A histidine stands out at this site on citrate lyase holo-[acyl-carrier protein] synthase: it sits on a target helix, with the last helix of a 63-residue minibinder lying against it. The structures and binding effects described here are all computed, and none has been measured.

Target sequence: MDGSTTPVPVTLEQMLAAREERVRSQQAALAAHGLPLLSLTLVAPGPVKDSAALREVFCVALERLEALCREHGWRIAACRAWRQVTGCEALLAIDADAVQLKRAAVALEDTHALGRLWDLDVLGPDGRSLSRTALGLAPRRCLVCDEAAHACARSRAHPLEQLQAAMARLLENHRHAAVC

Starting binder: GLSEEDKDLIKRAIELLKSQEGSFKEVYKIISQITDEEVKEALKLSLENGEFSVDFFEDILEN

Backbone model:
Amino acid sequence: MDGSTTPVPVTLEQMLAAREERVRSQQAALAAHGLPLLSLTLVAPGPVKDSAALREVFCVALERLEALCREHGWRIAACRAWRQVTGCEALLAIDADAVQLKRAAVALEDTHALGRLWDLDVLGPDGRSLSRTALGLAPRRCLVCDEAAHACARSRAHPLEQLQAAMARLLENHRHAAVC
Amino acid sequence: GLSEEDKDLIKRAIELLKSQEGSFKEVYKIISQITDEEVKEALKLSLENGEFSVDFFEDILEN
């Protein structure tokens, strides 16, 4: 038997409370370190935001982020990760140039087998989010197909079941590639 | 495309998300005023799926 045995759907109110607490955590980390932040959340279609599968996707993201920082010589001054019914989150304070950090985060989202399931938000030391568009980078790719995520969302190209099956397939493919 | 009014609403939402000002509730309220139904629903789903970064919103605005 794989995964969570007790799926817990969440409400909008729960997502709002989680978002407010995330902002407070970001503000505290900026005050403590004065460094850019990387905020990791997961793209989880549907009302269930926490599962064994999603926790695995989250752990791979954390391992890859630590490796990314090591590869660039960037010191991680603080790392907080937490698991909650509204989804796993992590917040890293990283001694790096914010633009270089955002470019690296985007490259990871775009090229890693699980990258489409990660949302890697970079805040500068001024507390403002950097964006793909401001840096001239391509849009996020769709979870299911080769199109941009926003185009598929606007056209409702993929029903929820298809999005969830794509997530499961990405994780299964990653597991097999990692063994080889 | 998007009307100028809808573009202005999306720009307001982007600024709230970038600055970490305002609540998710306020962003959601702004999105609910958008008249292009496909764009409105796509932005609502993005927030409901936990995509809190500005990238999706800017992609909608620019493309």

## Round 1: D55E

All told, the D55E variant is predicted to bind more weakly than the starting design. Binder Asp55, on helix 4, forms salt bridges with target Lys102 and Arg132. Glutamate keeps them but brings its charge near target Glu109, while binder Lys18 and Gln20 lose their hydrogen bonds to target Ser129. The longer acid may both meet repulsion and shift the binder.

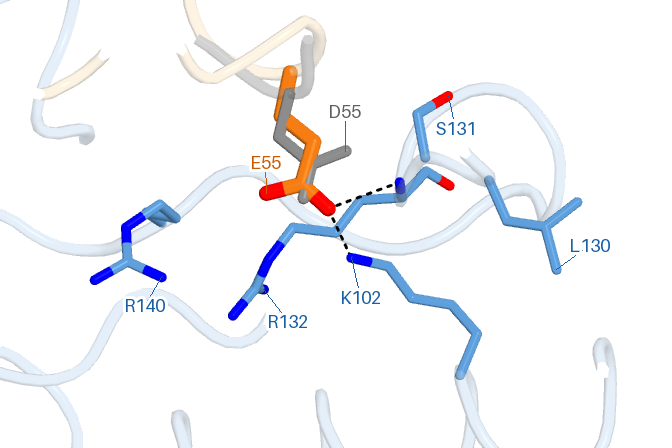
D55E beside target Lys102 and Arg132, with the old side chain gray, the new one orange and target residues blue. In every panel, a dashed line is a polar contact in that particular model; the discussion ignores those that don't recur across predictions.

## Round 2: D59Y

The computed affinity with D59Y trails that of the starting design. Binder Asp59, on helix 4, rests against target Pro139 and His150. The tyrosine cannot be placed reliably, so crowding by its ring is only a possible explanation.

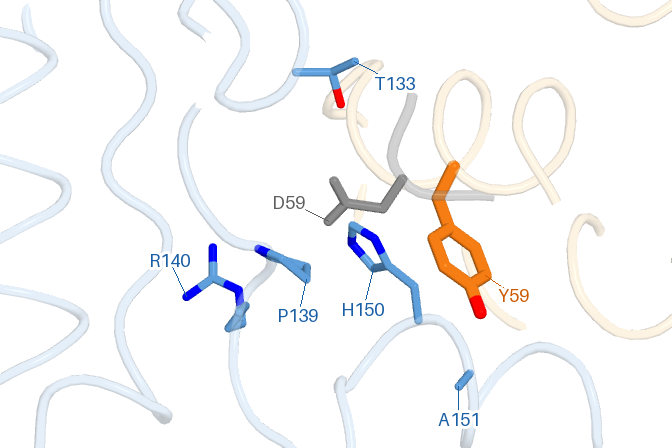
D59Y with target Pro139 and His150.

## Round 3: S53R

Relative to the starting design, S53R is expected to bind worse. Binder Ser53, in the loop before helix 4, only grazes target Asp119 and Asp121. Arginine gains a salt bridge to Asp119 but lies against target Arg140, and binder Asp55 loses its salt bridge to target Arg132. These costs seem to outweigh the new charge pair.

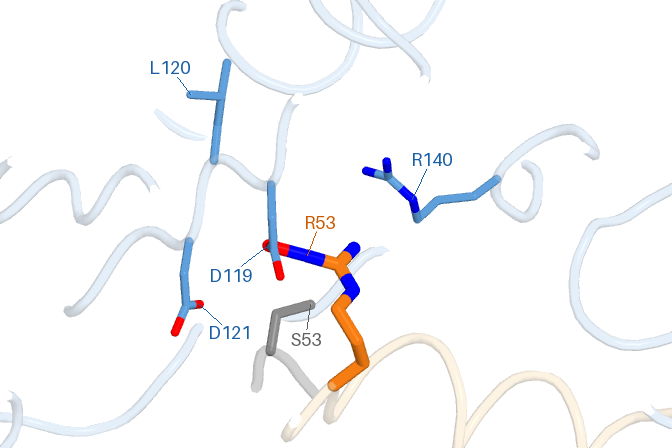
S53R with target Asp119, Asp121 and Arg140.

## Round 4: E58N

The E58N variant is modelled as a worse binder than the starting design. Binder Glu58, on helix 4, hydrogen-bonds to target Ser131 and leans on Thr133. The shorter, neutral asparagine may fail to reach them, though its position is uncertain.

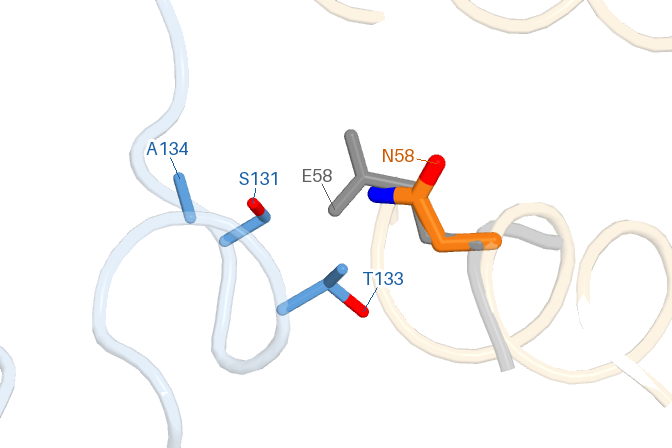
E58N with target Ser131 and Thr133.

## Round 5: E38W/F56Q

The prediction is that E38W/F56Q greatly weakens binding. Binder Glu38, on helix 3, scarcely meets target Arg154, whereas Phe56, on helix 4, packs against target His150 and Ala153. Neither replacement has a dependable placement. Losing the aromatic packing is a plausible cause, but the two substitutions cannot be separated.

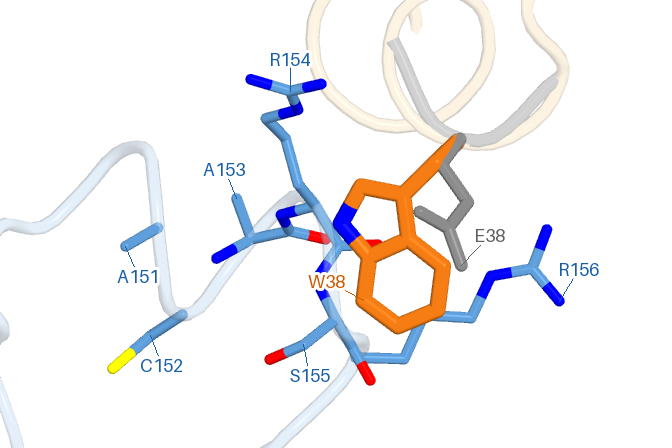
E38W near target Ala153 and Arg154, with the variant laid onto the earlier design's pose.

## Round 6: E48I

All told, the E48I variant is predicted to bind more strongly than the starting design. Binder Glu48, on helix 3, hydrogen-bonds through its backbone to target Lys49. Isoleucine keeps that bond, packs against target Gly46 and Pro47, and adds a backbone hydrogen bond with Gly46. Binder Leu47 also settles onto target Leu12, Met15 and Leu16, although binder Glu51 and Val54 lose contacts. A nonpolar side chain appears to suit this glycine-proline surface better than an acid. E48I is carried forward.

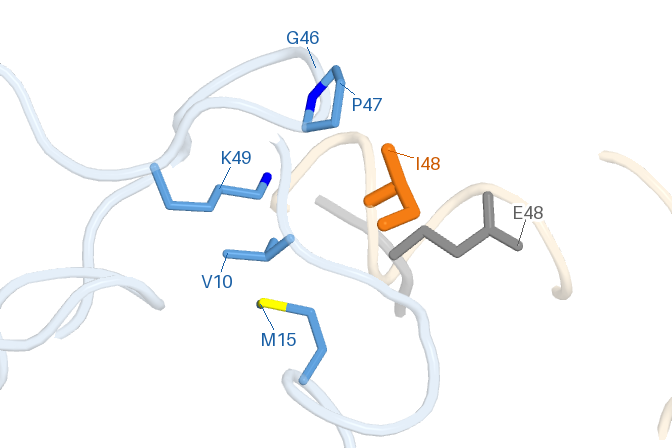
E48I with target Gly46, Pro47 and Lys49.

## Round 7: D36Q

The predicted affinity with D36Q falls below that of the best design so far. Binder Asp36, in the loop before helix 3, forms a salt bridge with target Arg154, which neutral glutamine merely brushes. Contacts elsewhere are both gained and lost, but the missing charge pair is the likeliest cause.

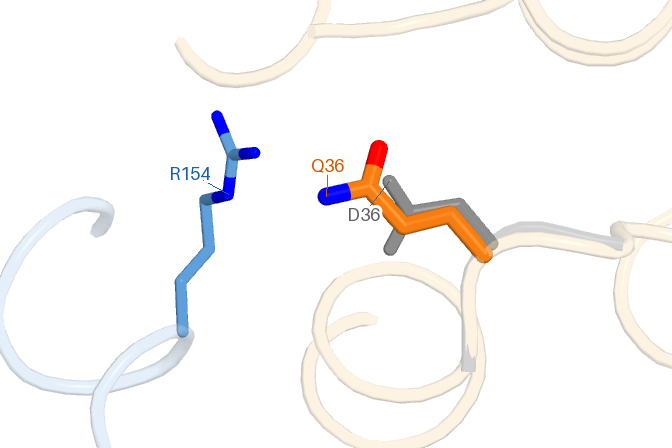
D36Q with target Arg154.

## Round 8: A42F

Relative to the best design so far, A42F is expected to bind far worse. Binder Ala42, on helix 3, sits against target Ala153. The phenylalanine has no trustworthy pose, and a spot that accommodates a methyl group may have no room for a ring.

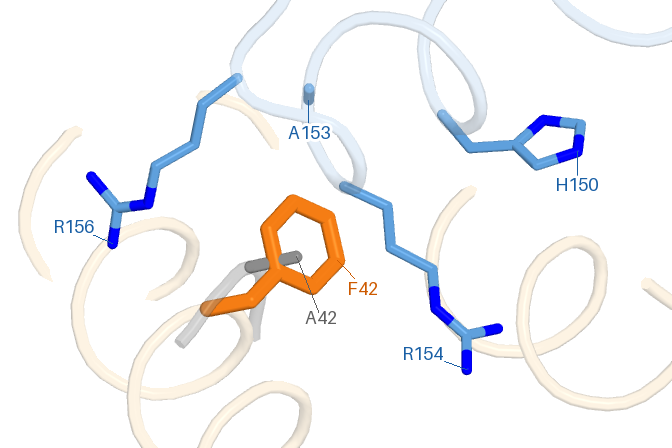
A42F with target His150, Ala153 and Arg154.

## Round 9: Q20G

The Q20G variant is modelled as about as good a binder as the best design so far. Binder Gln20, in the loop after helix 1, touches target Val23 and hydrogen-bonds to Ser129. Glycine makes only glancing contact with target Val23 and Gln27, suggesting that the glutamine brings little net benefit. Gln20 stays.

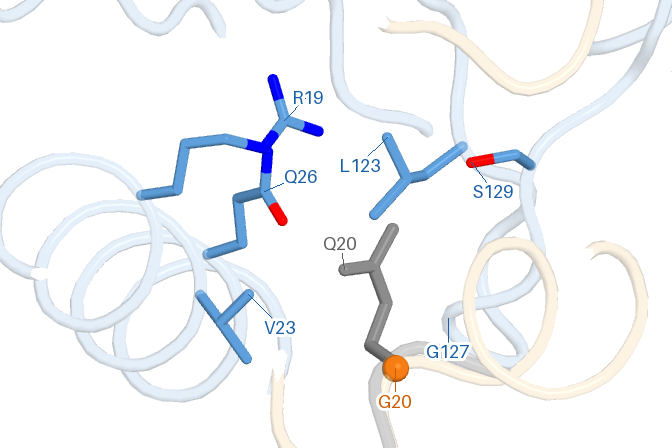
Q20G with target Val23 and Ser129.

## Round 10: I60R

The prediction is that I60R sharply weakens binding. Binder Ile60, on helix 4, lies against target His150. Where the arginine would sit is unclear, but it may sacrifice compact nonpolar packing and bring positive charge toward target Arg154.

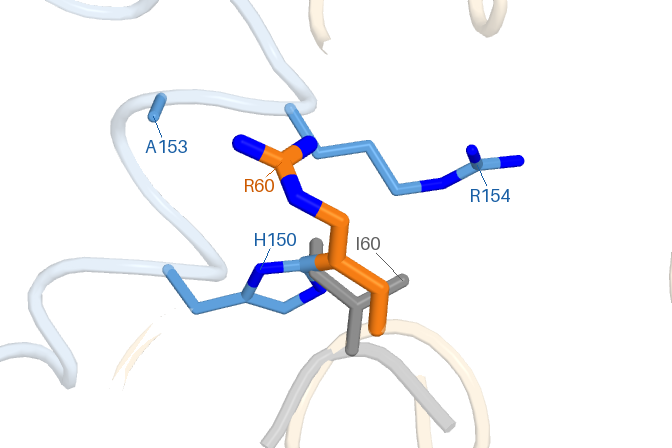
I60R with target His150 and Arg154.

## Round 11: E38K

Overall, the E38K variant is computed to bind more weakly. Both glutamate and lysine at this helix 3 position only skim target Arg154, and binder Leu47 loses its packing against target Leu12, Met15 and Leu16. Reversing the charge near an arginine may be unfavorable, but the local contacts do not explain the distant loss.

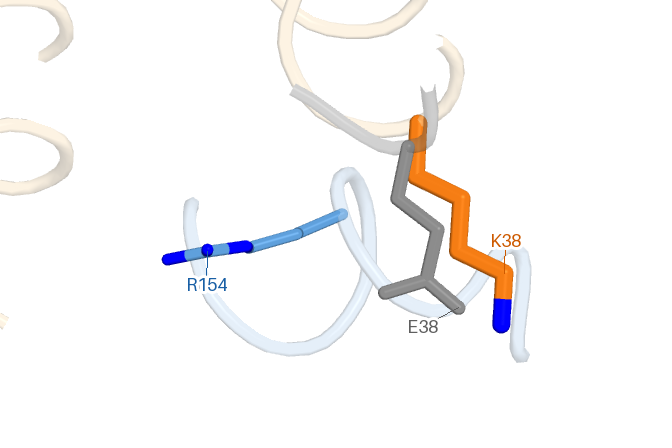
E38K with target Arg154.

## Round 12: F24Q

The predicted affinity conferred by F24Q exceeds that of the best design so far. Binder Phe24, on helix 2, lies across target Arg19, Glu20 and Val23. Glutamine still packs against Arg19 and Glu20, and adds a hydrogen bond to the former and a backbone hydrogen bond to the latter. The backbone of binder Phe52 also bonds to Arg19, while binder Asn49 replaces Ile48 in hydrogen bonding to target Gly46. An amide plausibly suits this charged helix face better than a phenyl ring. F24Q is carried forward.

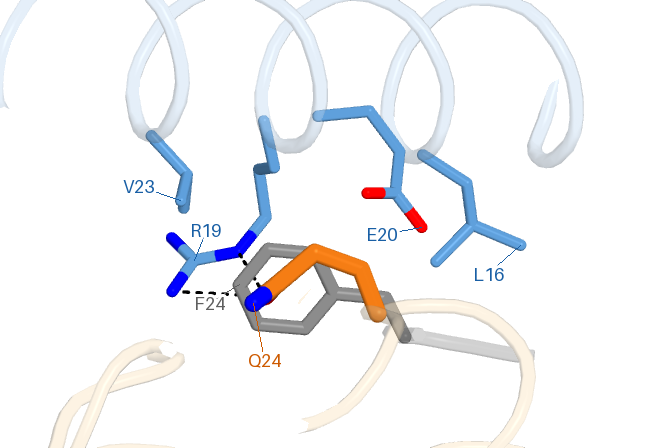
F24Q with target Arg19, Glu20 and Val23.

## Round 13: E41D/E58S

Relative to the best design so far, E41D/E58S is expected to bind worse. On binder helix 3, Asp41 turns a faint contact with target Arg156 into a salt bridge. On helix 4, Ser58 gives up the hydrogen bond to target Ser131 and most contact with Thr133. Round 4 points toward the loss of Glu58 as the cause, though neither substitution here is tested alone.

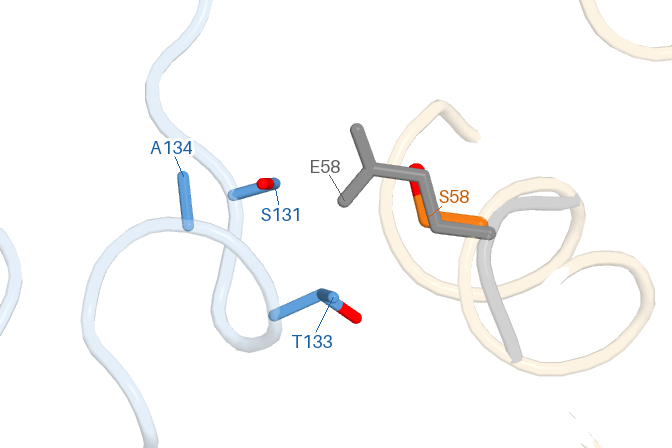
E58S with target Ser131 and Thr133.

## Round 14: S19T

The S19T variant is modelled as roughly the equal of the best design so far. Binder Ser19, on helix 1, hardly reaches target Arg128, and threonine is similarly peripheral, so its extra methyl group seems to have little to do. Ser19 stays.

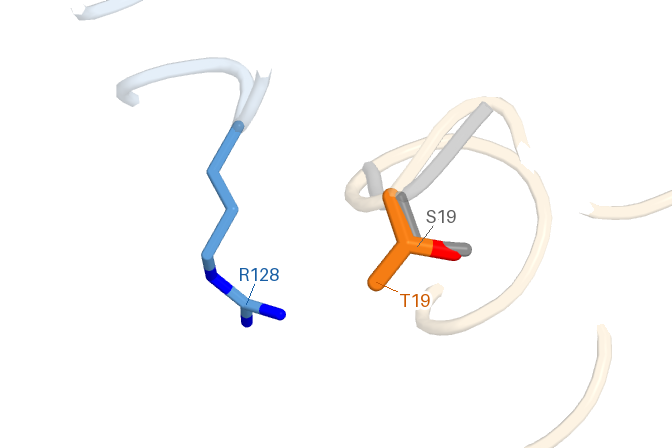
S19T with target Arg128.

## Round 15: F52M

The prediction is that F52M weakens binding. Binder Phe52, in the loop before helix 4, packs against target Arg19 and hydrogen-bonds to it through the backbone. Methionine keeps only the packing. Binder Ile48 also loses its packing against target Gly46, although Asn49 gains a backbone bond with target Ala44. A flat ring may hold the arginine and the loop better than a flexible chain.

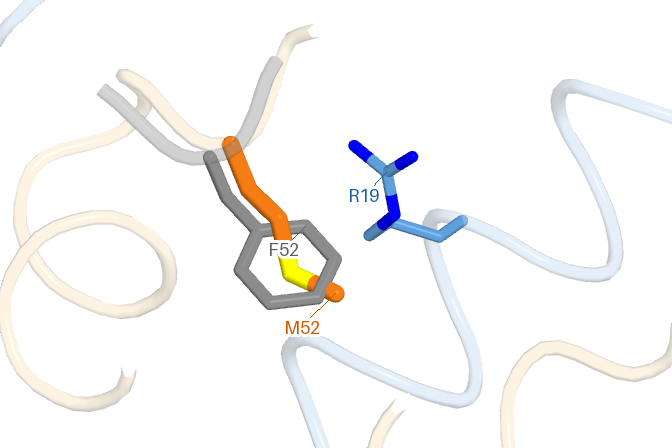
F52M with target Arg19.

## Round 16: K40R/S53N

All told, the K40R/S53N variant is predicted to bind more strongly. Binder position 40, on helix 3, makes no consistent target contact as lysine or arginine. Binder Asn53 hydrogen-bonds to target Asp119, which serine only grazes, and binder Lys25 gains a salt bridge with target Glu13. Asparagine may help by reaching Asp119 without the positive charge of round 3, but neither substitution is isolated. Both are carried forward.

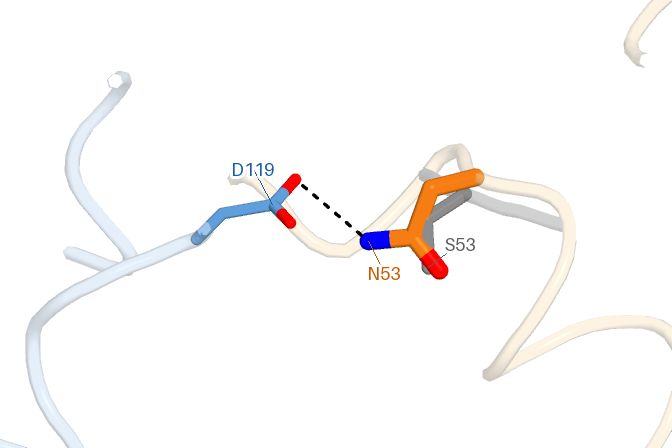
S53N with target Asp119.

## Round 17: N49D

The computed affinity with N49D about equals that of the best design so far. Binder Asn49, on helix 3, hydrogen-bonds to the backbone of target Gly46. Aspartate keeps this and adds a backbone bond with target Ala44, while binder Lys25 loses its salt bridge. The changes may cancel, and Asn49 stays.

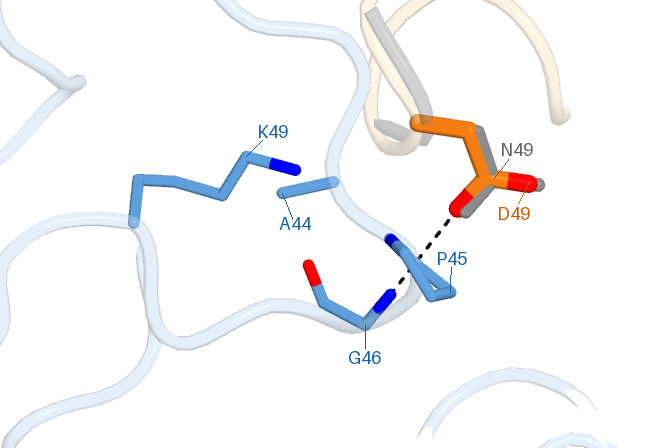
N49D with target Ala44 and Gly46.

## Round 18: N49Y

Relative to the best design so far, N49Y is expected to bind far worse. Binder Tyr49 packs against target Pro45 and Leu163 and makes a backbone bond with Ala44, but lacks the bond to Gly46 that asparagine and aspartate share. That loss or the ring's bulk may be responsible, though the contacts hardly explain so large a drop.

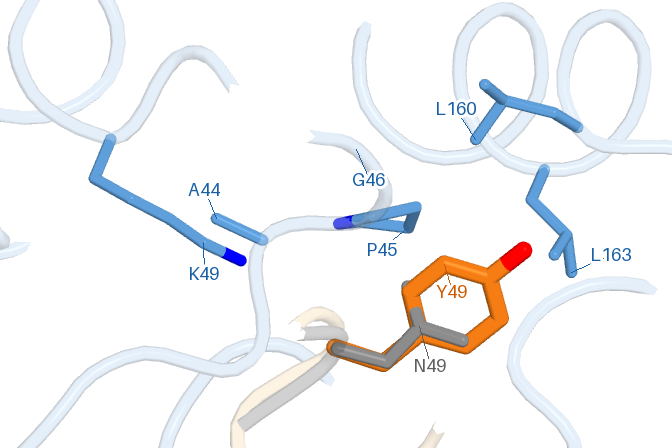
N49Y with target Ala44, Pro45, Gly46 and Leu163.

## The final design and what the target favors

The best design is that of round 16, F24Q/K40R/E48I/S53N. It is predicted to bind far better than the start, and its interface is modelled with confidence.

Final binder: GLSEEDKDLIKRAIELLKSQEGSQKEVYKIISQITDEEVREALKLSLINGEFNVDFFEDILEN

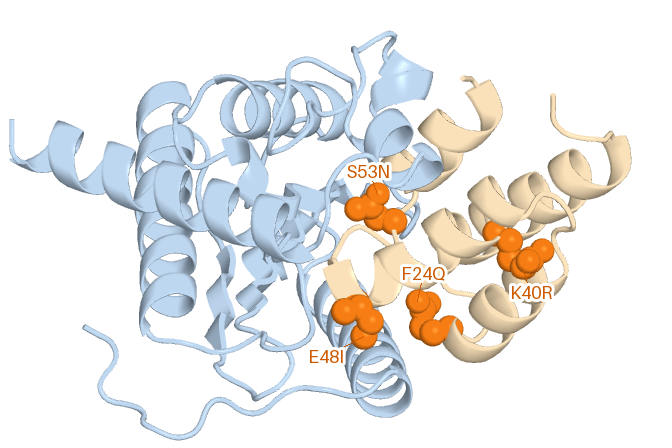
The final complex, with the target pale blue, the binder pale orange and side chains that differ from the start as orange spheres.

The predictions favor nonpolar packing from binder Ile48 at target Gly46 and from Leu47 at target Leu12, Met15 and Leu16. Around target His150 and Ala153, they favor keeping the binder's small Ala42, its Asp59 and Ile60, and probably Phe56. Target Arg19 appears best served by an amide at binder position 24 and an aromatic ring at 52.

They also favor acids of the right reach on the binder: Asp55 for target Lys102 and Arg132, Asp36 for Arg154, and Glu58 for Ser131. A small polar side chain suits binder position 49, and a neutral hydrogen-bonding one probably suits 53. Positions 19 and 20 tolerate the changes tried.

The predictions argue against large rings at binder positions 42, 49 and 59, and against positive charge at 38, 53 and 60, all of which lie near target arginines.